# A helical minibinder against a cyanobacterial peptidase C-terminal domain protein

The surface covered by this 67-residue binder consisted mostly of loops, with a little helix and strand, and mixed hydrophobic side chains with polar and charged ones. It belongs to a peptidase C-terminal archaeal/bacterial domain-containing protein from Cyanophyceae.

Target sequence: MAAATVLLGVGALPALAQSANFDSIAIAPGFSAAAGAAQGYTGGSFSLSSLANRDSSGNLCLGFSASSTPDHLLVLEQNFGSLTLQVDSGGNDTTLAIQGPDGRILCGDDTGRNKDASIQAGGLSAGTYRVWVGSFDSGARYNYTLRAQQ

Starting binder sequence: DKDEAEFESYKQTIRDIVKANPKARPREIMGLLFEQVSNFAEIFMNDKLARLLKDFIEEELDKEAQQ

In silico complex, binder last:
């Protein structure tokens, strides 16, 4: 009596869900600045609030990216005690969201003087994180470098 | 227009929230506003209204920082 067919849909297609629009960042603690960076551009009308209205710290998930497909994968090859993701668009009003391998959403904040989005996070487990880089204004196209920093 | 009129309707609430939270960041003020309004999901989807709100919040916070 093989009931394996009942569970076929549960694990379906996790590898295909990990595609992204631009290059991945794959890092372990002590990574070089070059290893922690990837380029992309914003644009589109996919609301980041579709991922979550707020993250667990209360940050709103604002802005618009290209689609539900993430813009980058962030592969953490080991656990990180802390990590900052920083969008560097030259001060354009960008937004940022990441989803961890456990499904947890973190959303970025801007600085008071600089509208480039960032997430400062602690206690990140190894695994693949999905990253969306958006613009506060729908469809706005900004070139950026996404940087991981410890 | 309708976005400008809706924006005007939030101004006093924003002033009150900023006065109560003068060291908060703009997105924290926006989050507090959204706890008080029933249509916050529509605001997320309206980029013109969201921009007007964020700009006004930043202006009010700057005024408080000058105190």
């Amino acid at each position: 009596m093989a009931a394996a067919t009942v569970l076929l849909g549960v694990g379906a297609l996790p590898a295909l869900a990990q595609s992204a629009n631009f290059d991945s960042i794959a890092i372990a603690p002590g990574f070089s600045a070059a290893a922690g960076a990837a380029q992309g551009y914003t644009g589109g009308s996919f609301s980041l609030s579709s991922l979550a209205n707020r993250d667990s710290s209360g940050n709103l998930c604002l802005g618009f990216s290209a689609s539900s497909t993430p813009d980058h994968l962030l592969v953490l090859e080991q656990n990180f005690g802390s990590l900052t993701l920083q969008v560097d668009s030259g001060g354009n009003d960008t937004t940022l969201a990441i989803q961890g391998p456990d499904g947890r959403i973190l959303c970025g904040d801007d600085t008071g003087r600089n509208k480039d989005a960032s997430i400062q996070a602690g206690g990140l487990s190894a695994g693949t994180y999905r990253v969306w880089v958006g613009s506060f204004d729908s469809g706005a196209r900004y070139n950026y470098t996404l940087r991981a920093q410890q | 227009d309708k976005d400008e009129a809706e924006f005007e309707s939030y101004k006093q609430t924003i002033r009150d929230i900023v006065k109560a939270n003068p060291k908060a960041r703009p997105r924290e003020i926006m989050g507090l506003l959204f706890e008080q309004v029933s249509n916050f999901a529509e605001i997320f989807m309206n980029d013109k209204l969201a921009r007007l709100l964020k700009d006004f919040i930043e202006e009010e916070l700057d005024k408080e920082a000058q105190q």

The structures and the effect of every change were predicted by computation, not measured. Each variant was made from the best design so far, the incumbent, and compared with it; all changes were in the binder.

## Helix 4 and its neighboring helices

It seemed that D to S at position 47, in helix 4, was highly favorable to predicted binding, and this variant became the incumbent. The starting design had no reliable placement, whereas S47 lay against the target's F64 and S138 and hydrogen-bonded to the S138 backbone. A small, neutral hydroxyl probably suited this spot better than a carboxylate, which is costly to bury.

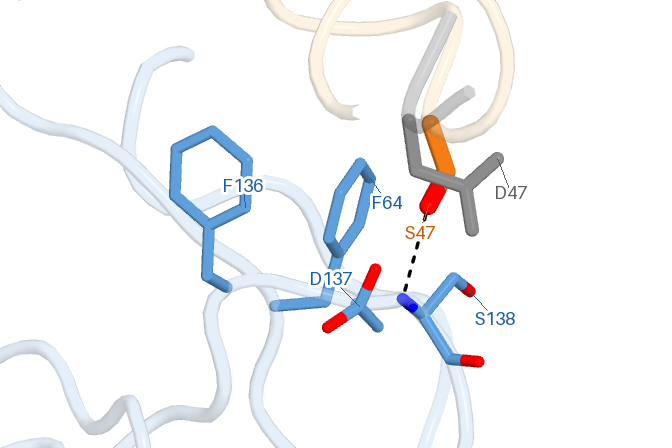
D to S at position 47 near target F64 and S138, with the old side chain gray, the new one orange and target residues blue. Here and below, any dashes link polar atoms that lie close in one sampled model; only those that persist from model to model count as bonds in the text.

As a result of R to S at position 27 and M to V at position 30, predicted affinity fell sharply and the pose became uncertain. In helix 2, R27 had touched target L62, formed a salt bridge with D110 and hydrogen-bonded to the T94 backbone, while M30 had rested on target F136. Neither change could be blamed alone.

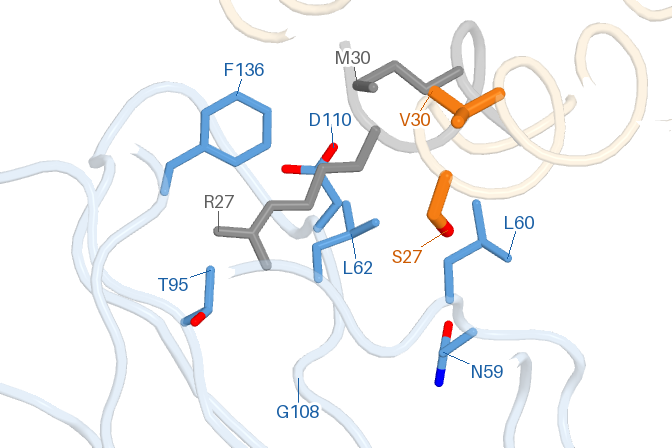
R to S at position 27 and M to V at position 30, near target L62, D110 and F136.

Modelling A to F at position 50 with K to Y at position 54 placed the variant far below the incumbent, without a dependable pose. Both original residues had contacted target F136, and K54 had also paired with target D93. Crowding by two new rings, loss of the charge, or both may have been responsible.

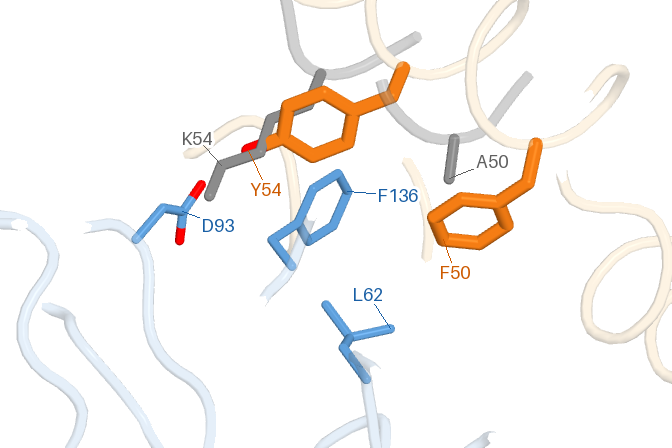
A to F at position 50 and K to Y at position 54, near target L62, D93 and F136.

With F to E at position 40 and R to H at position 51, predicted binding came out much weaker, and no clear placement remained. F40, in helix 3, had lain against target N53. R51 had bridged target D93 and D137 and leaned on F136, despite the like charge of nearby K115. A shorter, mostly neutral histidine would struggle to do that, although the two changes were not separated.

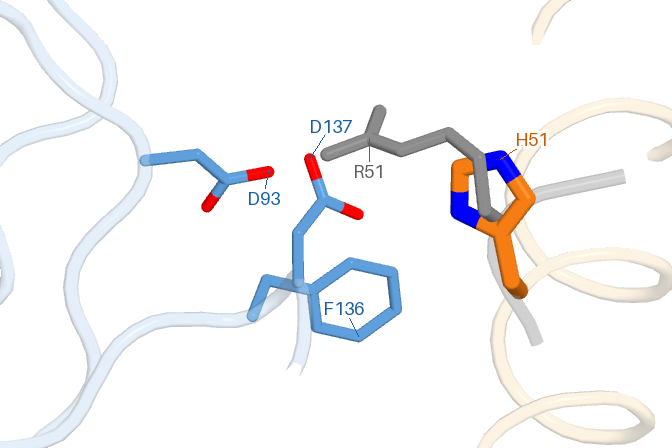
R to H at position 51, near target D93, F136 and D137.

On its own, L to H at position 61 appeared unfavorable to predicted binding. Neither side chain made a lasting target contact from this part of helix 4. The binder's M30 shifted from target F136 to L60, but the contacts offered no clear explanation for the decline.

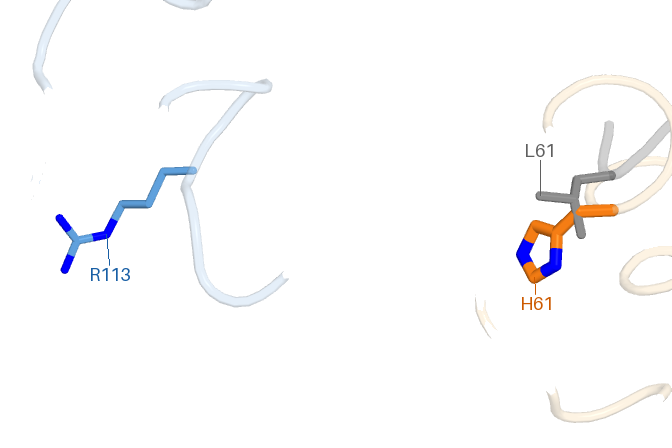
L to H at position 61, near target R113.

As a result of S to W at position 47, predicted affinity decreased. Tryptophan still met target F64 and S138 and also reached D137, but it lost the hydrogen bond to the S138 backbone. The added surface apparently did not compensate for serine's polar fit.

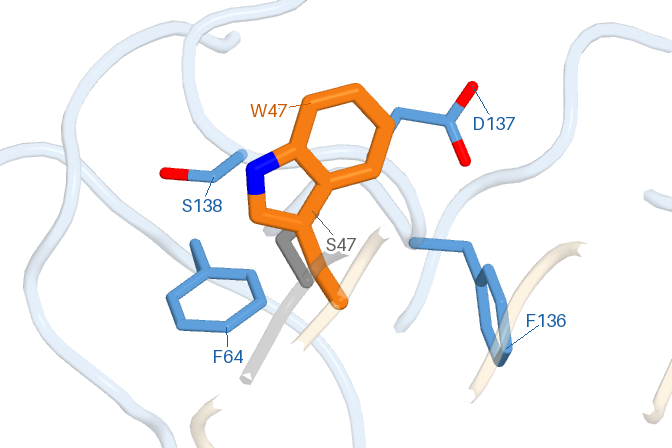
S to W at position 47, near target F64, D137 and S138.

Evaluated together, E to H at position 35 and R to G at position 51 ranked far below the incumbent in the prediction, with no trustworthy pose. E35 had only grazed target R54, whereas R51 had engaged target D93, D137 and F136. Losing arginine for a helix-weakening glycine was the likelier cause, though unproven by this pair.

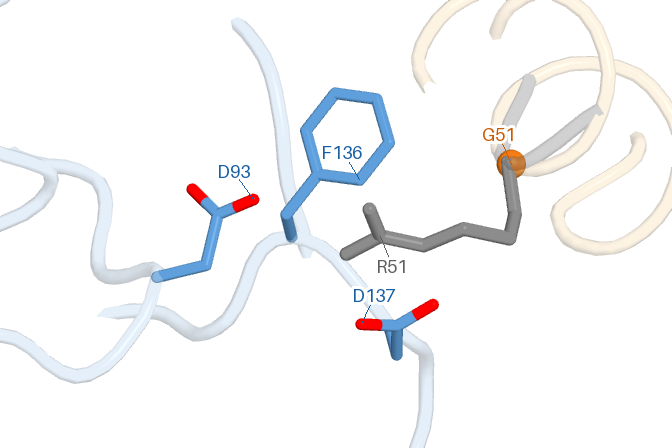
R to G at position 51, laid onto the earlier design's pose, near target D93, F136 and D137.

## Helices 2 and 3 beside the target's N53 and R54

With A to L at position 24 and F to M at position 40, predicted binding came out stronger, and both changes were carried forward. Loop position 24 had no persistent target contact before or after, and M40 only brushed target N53, against which phenylalanine had packed. These contacts did not explain the gain or show which change supplied it.

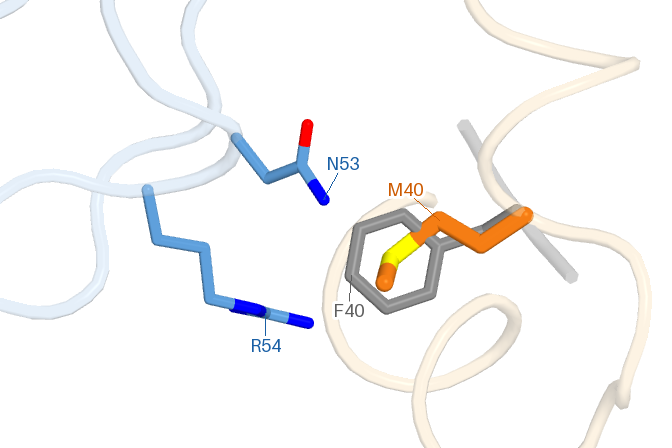
F to M at position 40, near target N53 and R54.

It seemed that G to Y at position 31 with R to Y at position 51 was very unfavorable to predicted binding, leaving the placement unresolved. The G31 backbone had hydrogen-bonded to target R54, an approach that a bulky ring might obstruct. Tyrosine at 51 also lacked the charge to pair with target D93 and D137, so either change could have mattered.

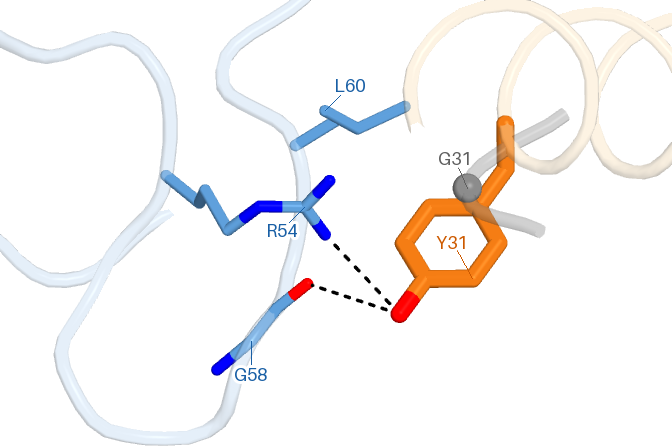
G to Y at position 31, near target R54, G58 and L60.

## The target's aspartates and F136

As a result of R to K at position 51 alone, predicted affinity dropped steeply, and the binder had no convincing pose. Positive charge was therefore not enough. Arginine's reach and broad guanidinium group were probably needed to span target D93 and D137 while lying against F136, consistent with the poor showing of every earlier variant lacking R51.

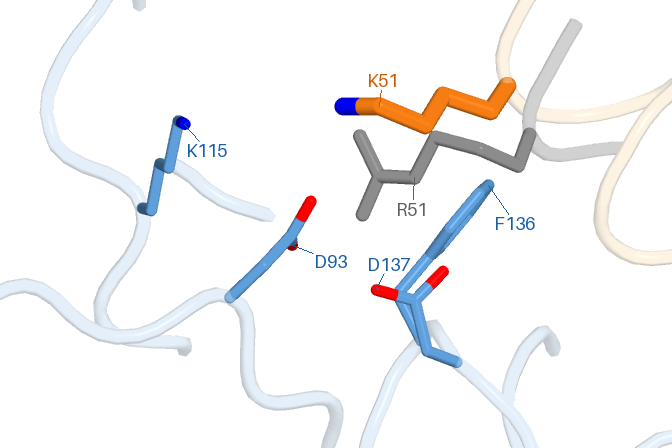
R to K at position 51, near target D93, K115, F136 and D137.

The prediction for K to H at position 54 placed it far below the incumbent. K54 had formed salt bridges with target D93 and D110; histidine kept only the contact with F136. Among other shifts, binder D62 gained a salt bridge with target R113, which apparently could not replace a long, positive side chain between the aspartates.

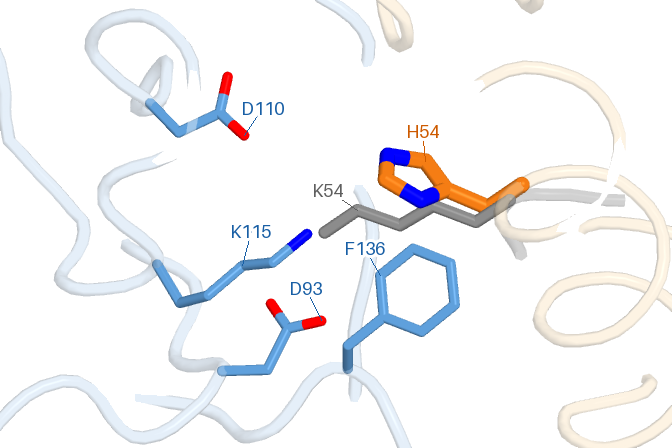
K to H at position 54, near target D93, D110 and F136.

With R to V at position 27, predicted binding came out about equal, and the incumbent stayed. Valine retained contact with target L62 and D109 but gave up salt bridges to D93 and D110 and hydrogen bonds to the T94 and G108 backbones. New contacts, including a salt bridge from binder K54 to target D109, may have compensated. Alternatively, arginine's polar bonds may barely have repaid the cost of shedding water.

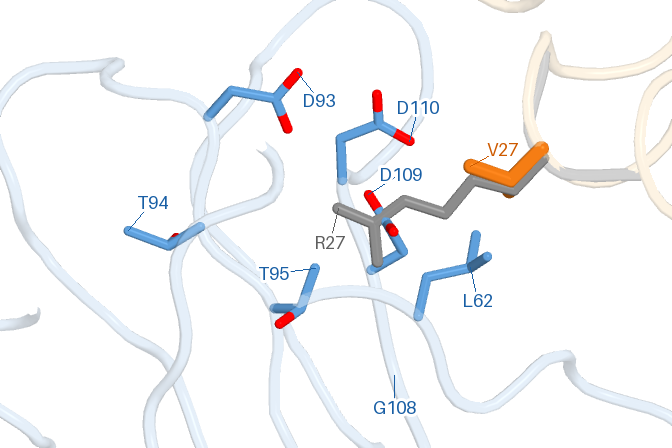
R to V at position 27, near target L62, D93, D109 and D110.

Placed in the incumbent, A to G at position 50 looked strongly unfavorable to predicted binding. Alanine's methyl group had sat against target F136, which glycine scarcely reached. Both the lost packing and a more flexible helix 4 could have contributed.

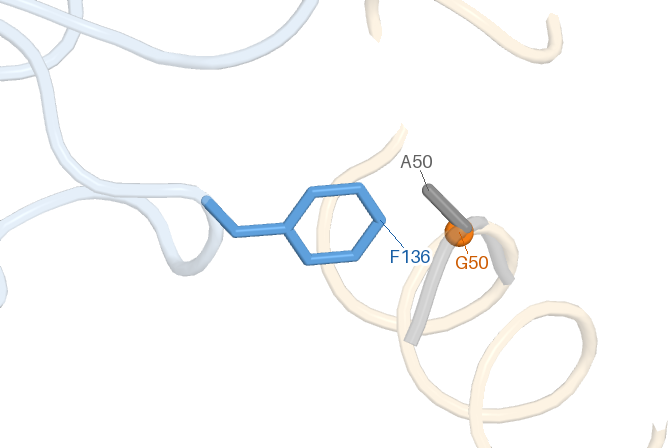
A to G at position 50, near target F136.

## Around the target's L60, L62 and D109

As a result of F to M at position 44, predicted affinity increased, and the variant became the incumbent. From helix 3, methionine kept phenylalanine's contacts with target S49, N53, L60 and L62 and added C61. Binder M30 moved from target F136 to L60 and L62, and binder M40 settled against target N53. A flexible chain may have fitted this patch better than a rigid ring.

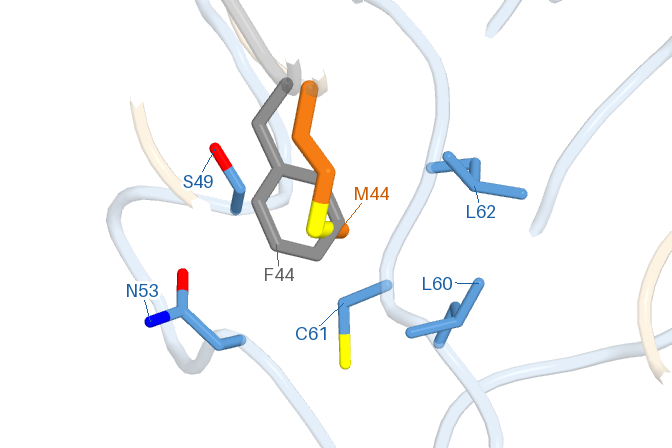
F to M at position 44, near target S49, N53, L60, C61 and L62.

Modelling R to I at position 27 with A to L at position 50 put the variant level with the incumbent, and neither change was kept. Of arginine's partners, isoleucine retained only target L62, while leucine reached target L62 and F64 as well as F136. The changes could each have been neutral, or extra packing could have offset the lost polar bonds.

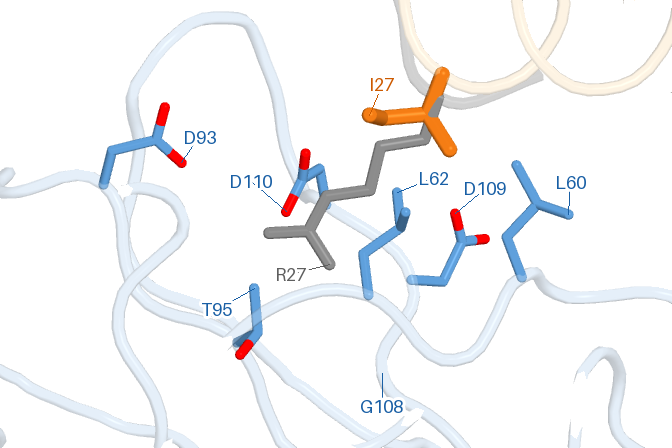
R to I at position 27, near target L62, D109 and D110.

With E to Y at position 28, predicted binding came out far weaker. Glutamate had sat near the like-charged target D109, so removing it might have been expected to help. Yet tyrosine only skimmed target N59 and D110, while binder M30 lost its packing on target L60 and L62, and binder R27 lost target D109. A disturbed seating of helix 2 may have outweighed any relief of repulsion.

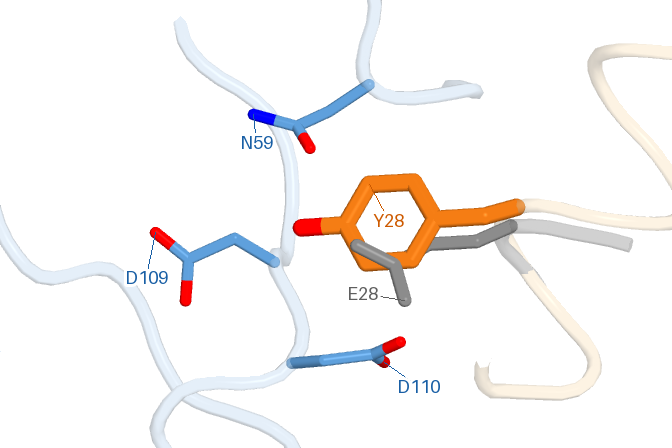
E to Y at position 28, near target N59, D109 and D110.

## The two ends of the helix 4 contact

It seemed that L to K at position 61 was inconsequential for predicted binding, and leucine was retained. It had only lightly touched target R113, and lysine found no regular partner. The salt bridge from binder D62 to target R113 disappeared, suggesting that this pair contributed little.

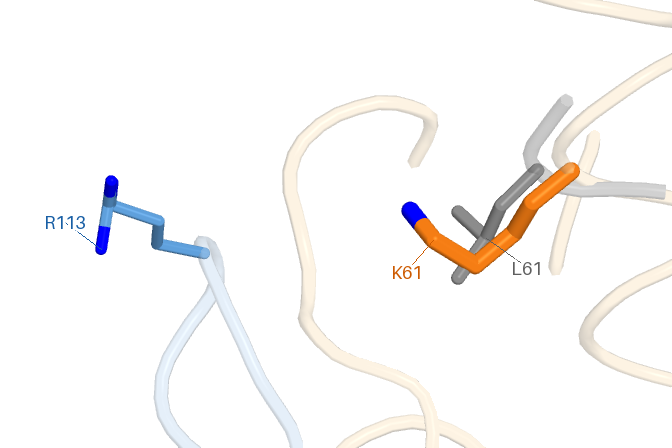
L to K at position 61, near target R113.

As a result of S to K at position 47 and E to I at position 58, predicted affinity fell greatly, with no well-defined pose. S47 had nestled against target F64 and bonded to the S138 backbone, and E58 had paired with target K115. A long, charged residue at 47 plausibly fitted poorly, but the loss of E58's charge could also have counted.

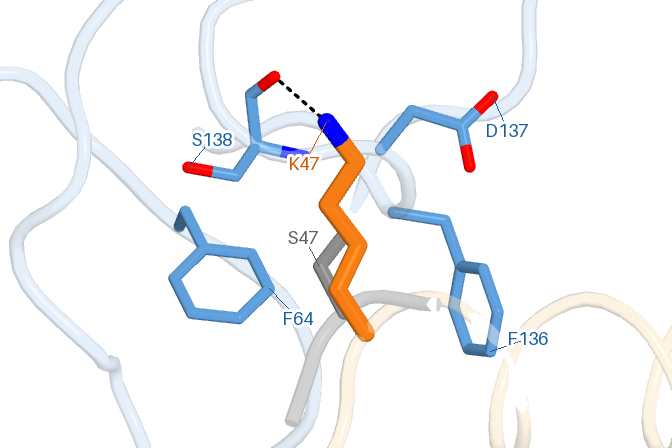
S to K at position 47, near target F64 and S138.

## The interface as a whole

The best design combined D to S at position 47, A to L at position 24, and F to M at positions 40 and 44. Its predicted binding ranked far above that of the start, with a confidently modelled interface.

Final binder sequence: DKDEAEFESYKQTIRDIVKANPKLRPREIMGLLFEQVSNMAEIMMNSKLARLLKDFIEEELDKEAQQ

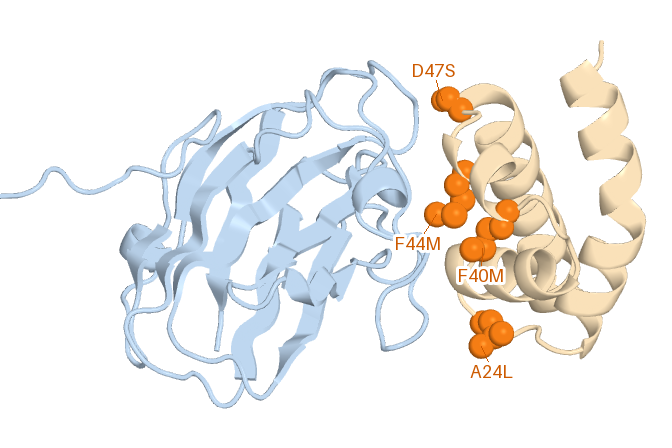
The whole final complex, with the target pale blue, the binder pale orange and side chains that differ from the start as orange spheres.

The predictions favored a binder anchored through helix 4. They preferred a small hydroxyl at 47 for the target's S138 backbone, arginine at 51 for target D93 and D137, and lysine at 54 for target D93 and D110. Position 50 was best given an aliphatic side chain against target F136: alanine served, and leucine was tolerated alongside isoleucine at 27. Next to this, methionine at 44 was favored over phenylalanine on the target's L60 and L62, where binder M30 also lay. Position 27 accepted branched hydrophobic residues despite arginine's many contacts.

The predictions argued against aspartate or tryptophan at 47, glycine at 50, even lysine at 51, histidine at 54 or 61, and tyrosine at 28. Binder M30, G31 and E58 were changed only in pairs that fared badly, so keeping them was the cautious reading, with their individual importance unresolved.